Interviewer: The target is a DUF1508 domain-containing protein from Amycolatopsis: MAAARFQIFRAESDRVLWRFLSANNRSIARSAEDFPDPGACMVSLKELIRVVDTASILTVRTGQGLWRWQLRAGSADLAVSGRQYQRRIRASDAGSAFQDLAGKVQDVADLRAVSFDRTGT

The starting nanobody, numbered sequentially, is: QVQLQESGGGLVQPGGSLRLSCAASGSISSFAFVGWYRQVPGKERELVATIFSNGDTFFADSARGRFTISRGNAKNTVYLQMNNLKPEDTAVYYCWSMYLKKGGPDTWGQGTQVTVSS

Here is the predicted structure of the unmutated complex.
Amino acid sequence: MAAARFQIFRAESDRVLWRFLSANNRSIARSAEDFPDPGACMVSLKELIRVVDTASILTVRTGQGLWRWQLRAGSADLAVSGRQYQRRIRASDAGSAFQDLAGKVQDVADLRAVSFDRTGT
Amino acid sequence: QVQLQESGGGLVQPGGSLRLSCAASGSISSFAFVGWYRQVPGKERELVATIFSNGDTFFADSARGRFTISRGNAKNTVYLQMNNLKPEDTAVYYCWSMYLKKGGPDTWGQGTQVTVSS
């Protein structure tokens, strides 16, 4: 019974990102940038949490003619949608829903890291 | 206001071991993340190891296989066990922690010197 949560993970390039997953493990959002390590990623995530309620949701048309949302604070993009949408209004509504969910994060929010320590298999 | 205090640094010969402690003056169990960093004079601090509130860990490549990180039973202390130390591990070691919640603080410790020299 997982709740909606942030997850810190290492991408294939050895860069670190965060993503926001639904209770059903579907990707709602991810960090707009990647980071050299989990510490840098957490600094960016803390900034997202600080500003998420007042940040702007922008919708952007993709090269495939679909829509995604971006979350922007000042001149910085902090988050992007984890999926694409067939209609602009759906992307906009999804961005607003992300703001609502992320704005409720507590100290004990379910934050997970994918293990970076390779102990063998 | 939470304060962090590192301890356990010192002078050790190559191949030796040290155990660093990061003790919080308040509750550390509310932090989303505790990290160990090190700094060589003239360089930026670099992340060495982390432990998240759910127990997941991360190690920099330079530390993997030699260092381990754990929480103490009281949940207000985090340990960095450093084995097979090398001269390149010489640095000031800092712990850093942060709340994830809006308005929550982040805090650095004062640092502890580790010197690996024959």

Designer: Every structure and binding effect here is a computed prediction, not a measurement.

Interviewer: Consider F33W, F58M and K102D. Do they raise, lower or preserve predicted binding?

Designer: They lower it sharply. Originally, the binder's Phe33 meets the target's Gly39 and Met42, Phe58 meets Pro38, and Lys102 forms a salt bridge with Asp53. Aspartate at 102 could repel that partner, but the candidate has no reliable pose to check.

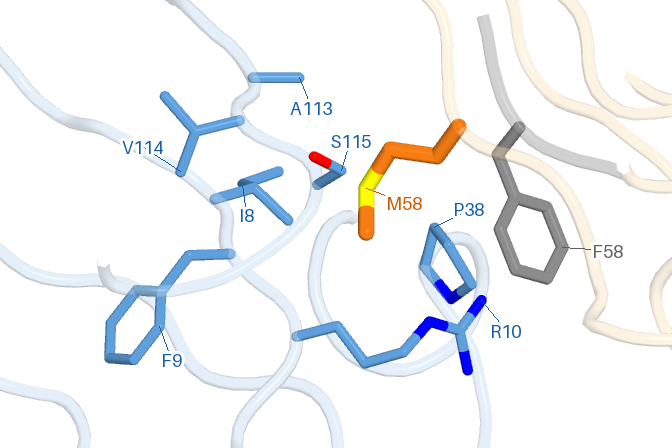
F58M near target Pro38 and Ala113, with the old side chain gray, the new orange and target residues blue. In every panel, a dashed line is a polar contact in that particular model; the text follows the consensus of the predictions, so the two can differ.

Interviewer: Describe the change in predicted affinity from S30R, F52L and P105H.

Designer: It falls. In CDR2, Phe52 spans the target's Ile8, Pro38, Met42, Leu111 and Ala113. Leucine keeps only Ala113 and the pose shifts, suggesting this hydrophobic patch needs a broad ring. Positions 30 and 105 only graze the target either way.

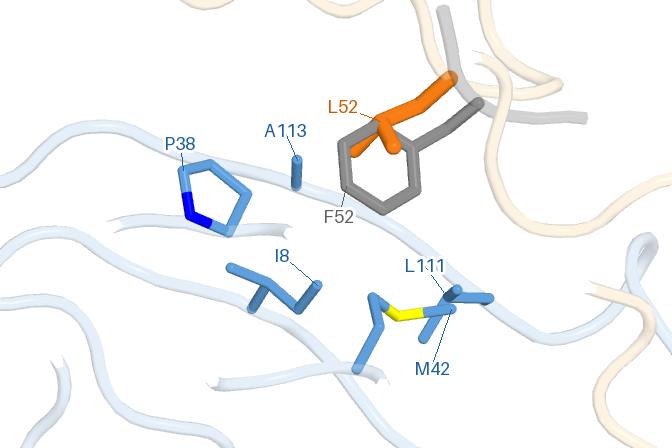
F52L near target Ile8, Pro38 and Met42.

Interviewer: What's the predicted effect of F52V, T57D, F59H and G104D?

Designer: Negative. Valine abandons that patch for the target's Phe116, and the binder's Asp56 loses its hydrogen bond to Ala113. A new salt bridge from Asp57 to target Arg118 apparently cannot compensate.

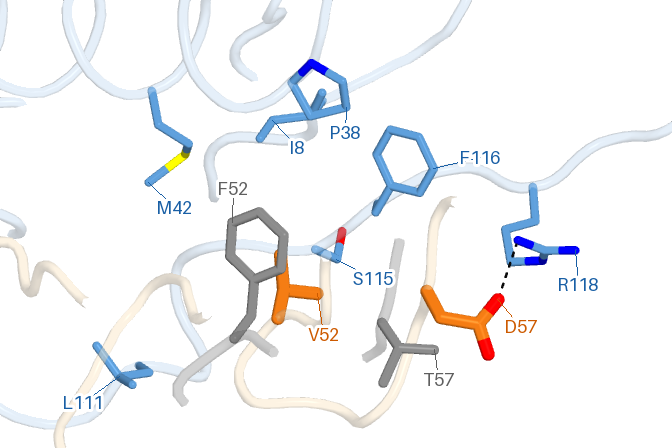
F52V and T57D near target Pro38, Phe116 and Arg118.

Interviewer: Do F58W and G104S raise, lower or preserve predicted binding?

Designer: They raise it, giving the best design so far. The larger Trp58 keeps the target's Pro38 and adds Asp37 and Phe116, while Ser104 retains glycine's backbone hydrogen bond to target Lys46. The wider coverage plausibly outweighs contacts lost by the binder's Phe52 and Asp56.

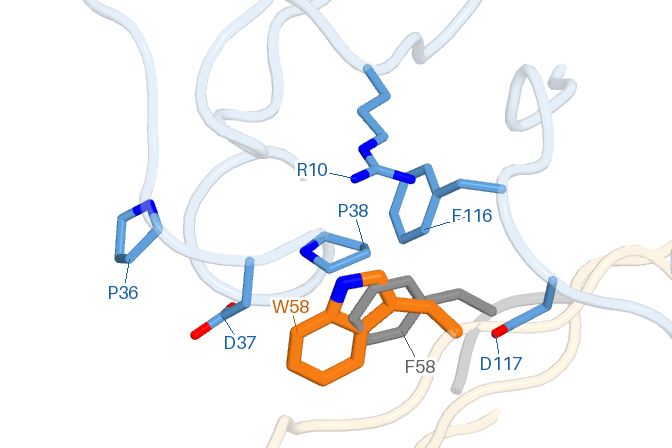
F58W near target Asp37, Pro38 and Phe116.

Interviewer: How does predicted affinity change with T50A, L100Y and D106W?

Designer: It falls steeply. In CDR3, Leu100 nestles among the target's Met42, Leu45, Ile49, Val108 and Leu111. The candidate docks differently, with Tyr100 hydrogen-bonding to target Glu47. A bulky, polar-tipped ring may suit the original pocket poorly.

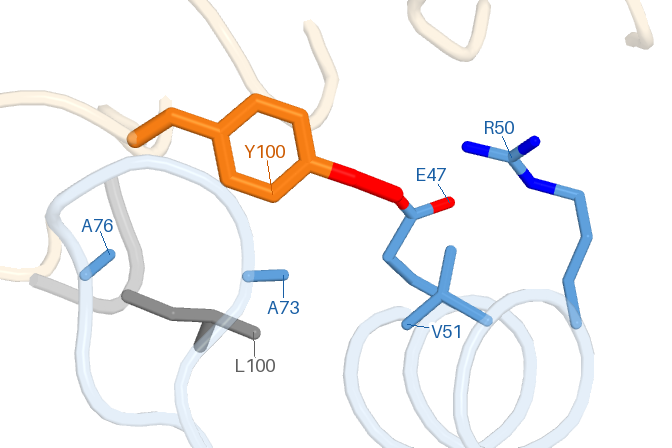
L100Y near target Glu47 and Ala76, with the old binder overlaid on the new pose.

Interviewer: What's the predicted effect of F59N and K102L?

Designer: Negative. Leu102 lies against the target's Ile49 and Arg50 but cannot make lysine's salt bridge to Asp53. That loss is the likelier cause, since position 59 has no lasting contact before or after.

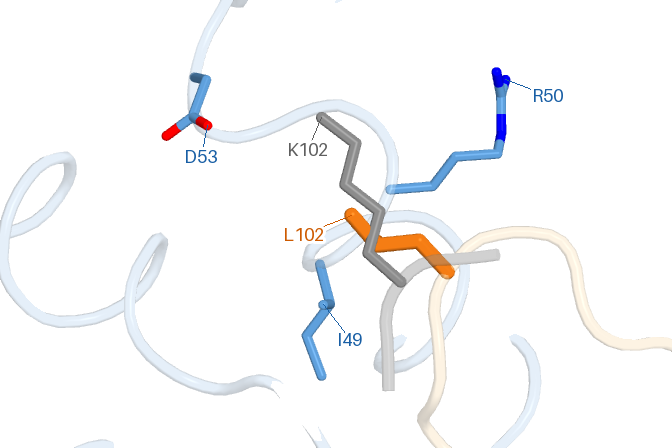
K102L near target Ile49, Arg50 and Asp53.

Interviewer: Consider F52Y and L100V. Is predicted binding raised, lowered or preserved?

Designer: Lowered greatly. Tyr52 loses the target's Ile8 and Pro38, and Val100 retains only Ile49 from leucine's pocket. Valine seems too short, and tyrosine's hydroxyl may be unwelcome among nonpolar neighbours.

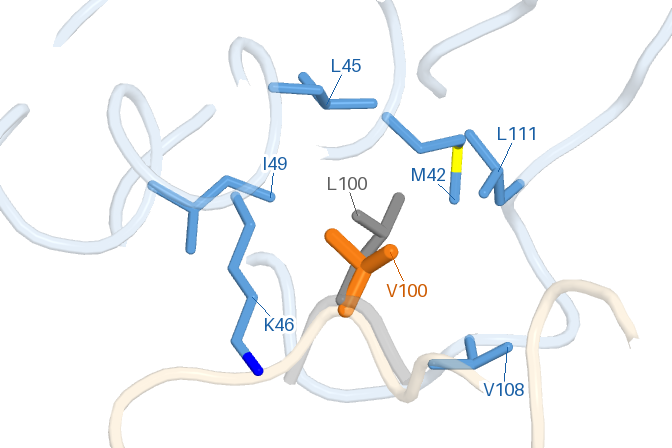
L100V near target Met42, Ile49 and Leu111.

Interviewer: Describe predicted affinity after A32I, T50W, F52Y and L100F.

Designer: It drops steeply. Phe100 fills leucine's pocket, and Ile32 and Trp50 gain hydrophobic contacts. But the pose shifts, Tyr52 again misses the target's Ile8 and Pro38, and Trp58 leaves Phe116. The combined bulk may displace the binder.

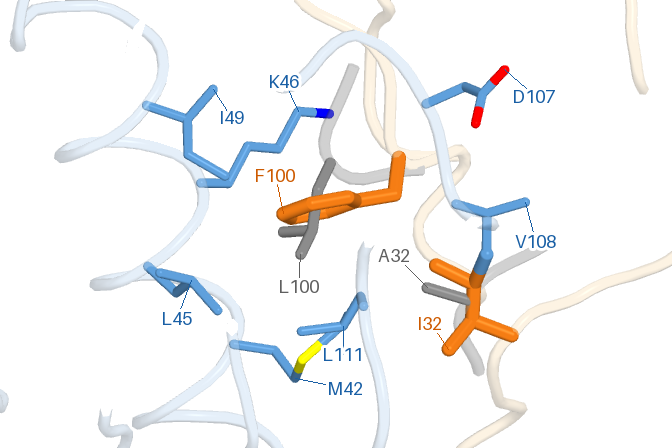
L100F and A32I near target Met42, Val108 and Leu111.

Interviewer: What's the predicted effect of S29R and N54D?

Designer: Positive, so both join the best design so far. The contacts don't explain it: neither new residue touches the target consistently. Asn54 sat near the target's Arg112, so attraction to aspartate is one possibility.

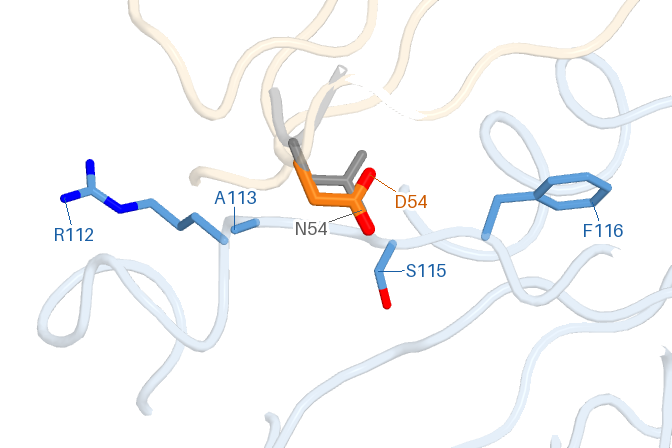
N54D near target Arg112 and Ala113.

Interviewer: Do S53G, D54N, T57I and L100Q raise, lower or preserve predicted binding?

Designer: They lower it. Asn54 and Ile57 gain hydrogen bonds, but Gln100 leaves the target's Met42 and Leu45 for Asp107 and Ala109, and the binder's Tyr99 loses its backbone bond to Lys46. Polar glutamine probably makes a poor hydrophobic anchor.

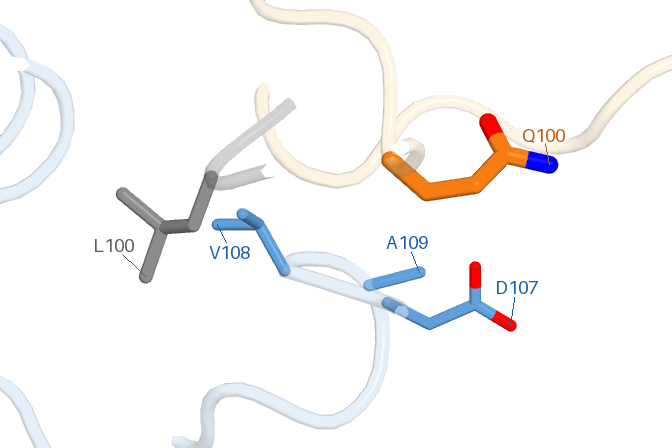
L100Q near target Asp107, Val108 and Ala109, with the old binder overlaid on the new pose.

Interviewer: What happens to predicted affinity with F33Y, D56Y and T57S?

Designer: It falls. Tyr33 adds a hydrogen bond to the target's Gly39, Tyr56 extends beyond Phe116 to Ala113 and Ser115, and Ser57 loses only glancing contacts. Nothing there clearly accounts for the decline.

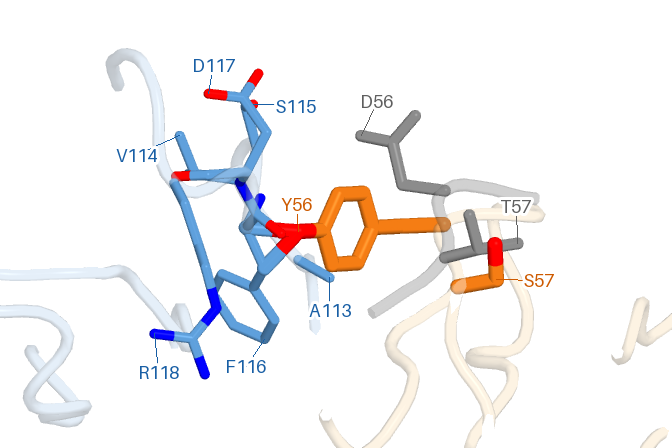
D56Y and T57S near target Ala113, Ser115 and Phe116.

Interviewer: And the predicted effect of F33H and D56E?

Designer: Strongly negative. His33 gives up the target's Pro38 and Gly39, and Glu56 trades Phe116 for Ala113. The pose shifts, and the binder's Trp96 leaves Val43. Polar histidine may sit badly against this nonpolar stretch of helix.

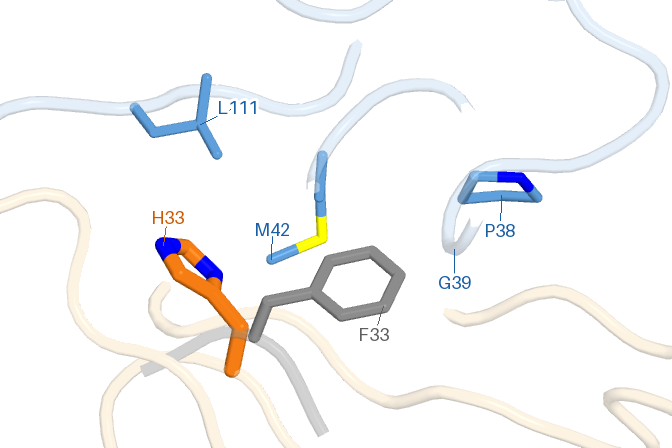
F33H near target Pro38, Gly39 and Met42.

Interviewer: Consider A32N, D56N, M98L and K101R. Do they raise, lower or preserve predicted binding?

Designer: They raise it, and all enter the best design so far. Asn32 and Asn56 gain hydrogen bonds to the backbone of the target's Val108 and Ala113, respectively. Leu98 keeps methionine's contacts with Met42 and Lys46, and Arg101 reaches Asp107. The binder's Gly55 and Leu100 also bond backbone to backbone with Thr119 and Val108. This network probably helps, though no swap is isolated.

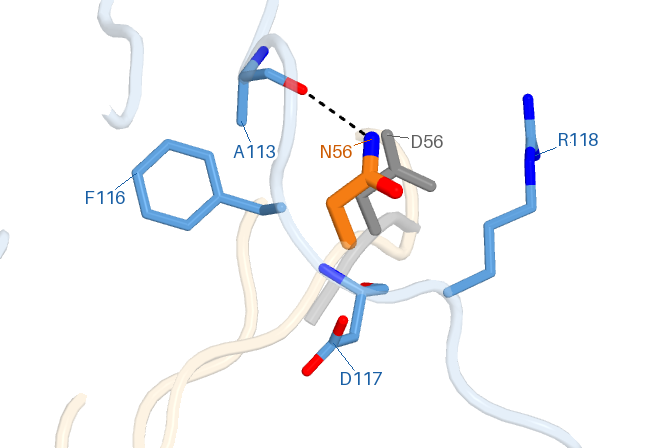
D56N near target Ala113, Phe116 and Asp117.

Interviewer: Describe the change in predicted affinity from F31I, F33A and Y99L.

Designer: It rises, making this the best design so far. Ala33 keeps only the target's Met42, but the binder's Trp96 now reaches Gly39 and Leu98 reaches Val43. Leu99 exchanges tyrosine's contacts with Asp107 and Ala109 for a backbone bond to Lys46, while position 31 stays clear. Smaller side chains may let CDR3 settle against the helix.

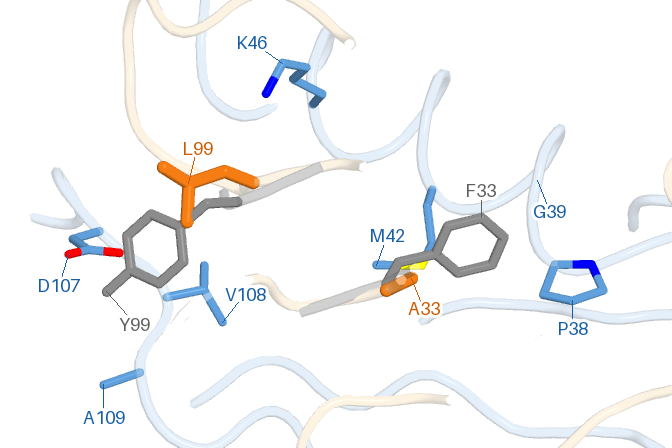
F33A and Y99L near target Met42, Lys46 and Asp107.

Interviewer: What's the predicted effect of G55L and W58H?

Designer: Strongly negative. Leu55 loses glycine's backbone bonds to the target's Thr119, the binder's Thr57 lets go of Asp117, and the smaller His58 misses Asp37. This CDR2 turn may need glycine's flexibility.

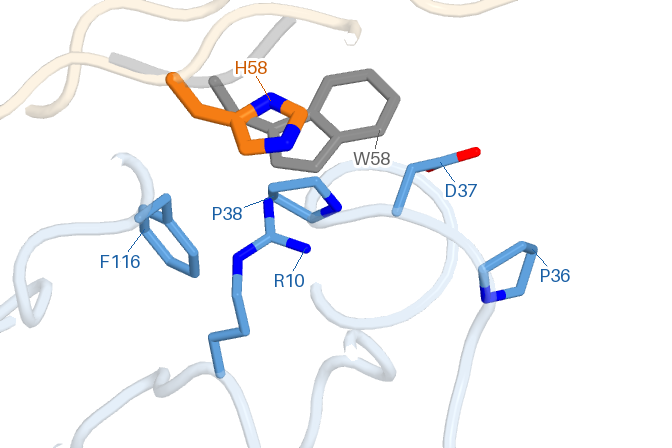
W58H near target Asp37, Pro38 and Phe116.

Interviewer: Do N32G, S53N, G55I and L98A raise, lower or preserve predicted binding?

Designer: They lower it sharply. Gly32 loses the hydrogen bond to the target's Val108, Ile55 loses Thr119, and Ala98 only brushes the helix that leucine covered. Asn53's new bond to target Leu111 seems too little in return.

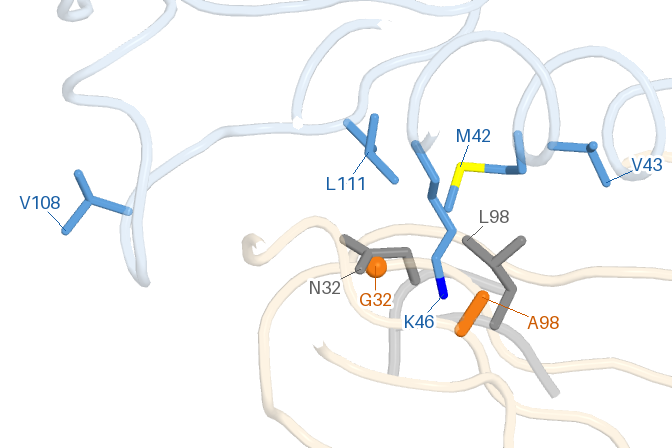
L98A and N32G near target Met42, Lys46 and Val108.

Interviewer: How does predicted affinity respond to F59G and L99F?

Designer: It falls steeply. Phe99 loses the backbone bond to the target's Lys46, and neighbouring Leu100, Arg101 and Lys102 lose links to Val108, Asp107 and Arg50. The ring may unsettle CDR3, though Gly59, which sheds only faint contacts, could loosen the fold.

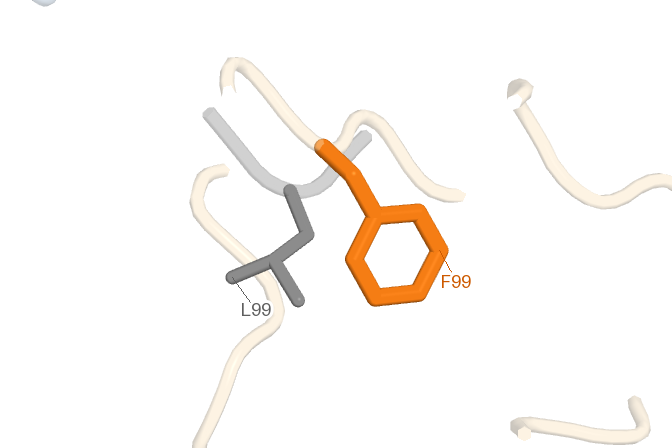
L99F, with the old binder overlaid on the new pose and no target residue close enough to draw.

Interviewer: What's the predicted effect of D54E and N56Y?

Designer: Negative. By now Asp54 forms a salt bridge with the target's Arg112, and Glu54 keeps it. But both swaps lose hydrogen bonds to Ala113, and the binder's Gly55 releases Thr119. Although Tyr56 gains Arg118, shorter side chains seem to fit this turn better.

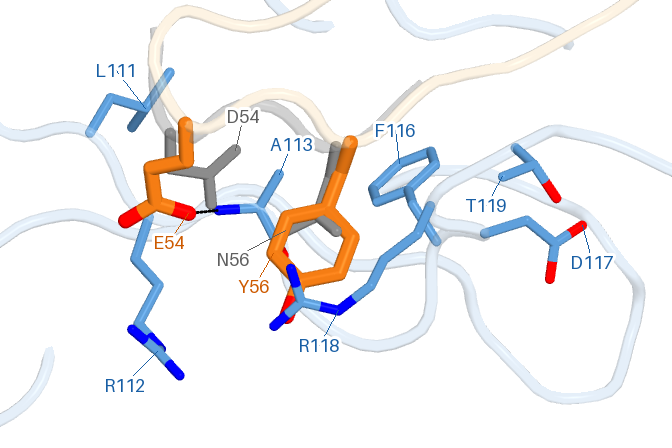
N56Y and D54E near target Arg112, Ala113 and Arg118.

Interviewer: Which design is best overall?

Designer: The candidate that added F31I, F33A and Y99L. It has a confidently modelled interface and is predicted to bind far better than the start: QVQLQESGGGLVQPGGSLRLSCAASGSIRSINAVGWYRQVPGKERELVATIFSDGNTWFADSARGRFTISRGNAKNTVYLQMNNLKPEDTAVYYCWSLLLRKGSPDTWGQGTQVTVSS

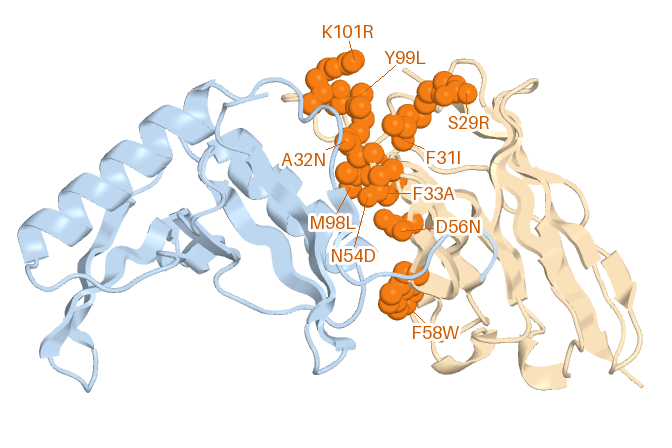
The final complex, with the target pale blue, the binder pale orange and side chains changed from the start as orange spheres.

Interviewer: What does this target want from a binder?

Designer: The predictions favor well-fitted hydrophobic side chains around the target's helix from Pro38 to Ile49: the binder's Phe52, Trp58, Leu98 and Leu100, with a small Ala33 beside them. Around that core, they favor Asn32, Asp54 and Asn56 bonding to target backbone, Gly55 and Thr57 pairing with the target's tail, and the backbone at 99 and 104 holding Lys46. Charges should complement each other, with binder Asp54, Arg101 and Lys102 facing Arg112, Asp107 and Asp53.

They disfavor replacing Phe52, Gly55 or Leu100, shrinking 58 or 98, enlarging 54 or 56, and removing the positive charge at 102. Because the swaps come in groups, each preference remains an inference.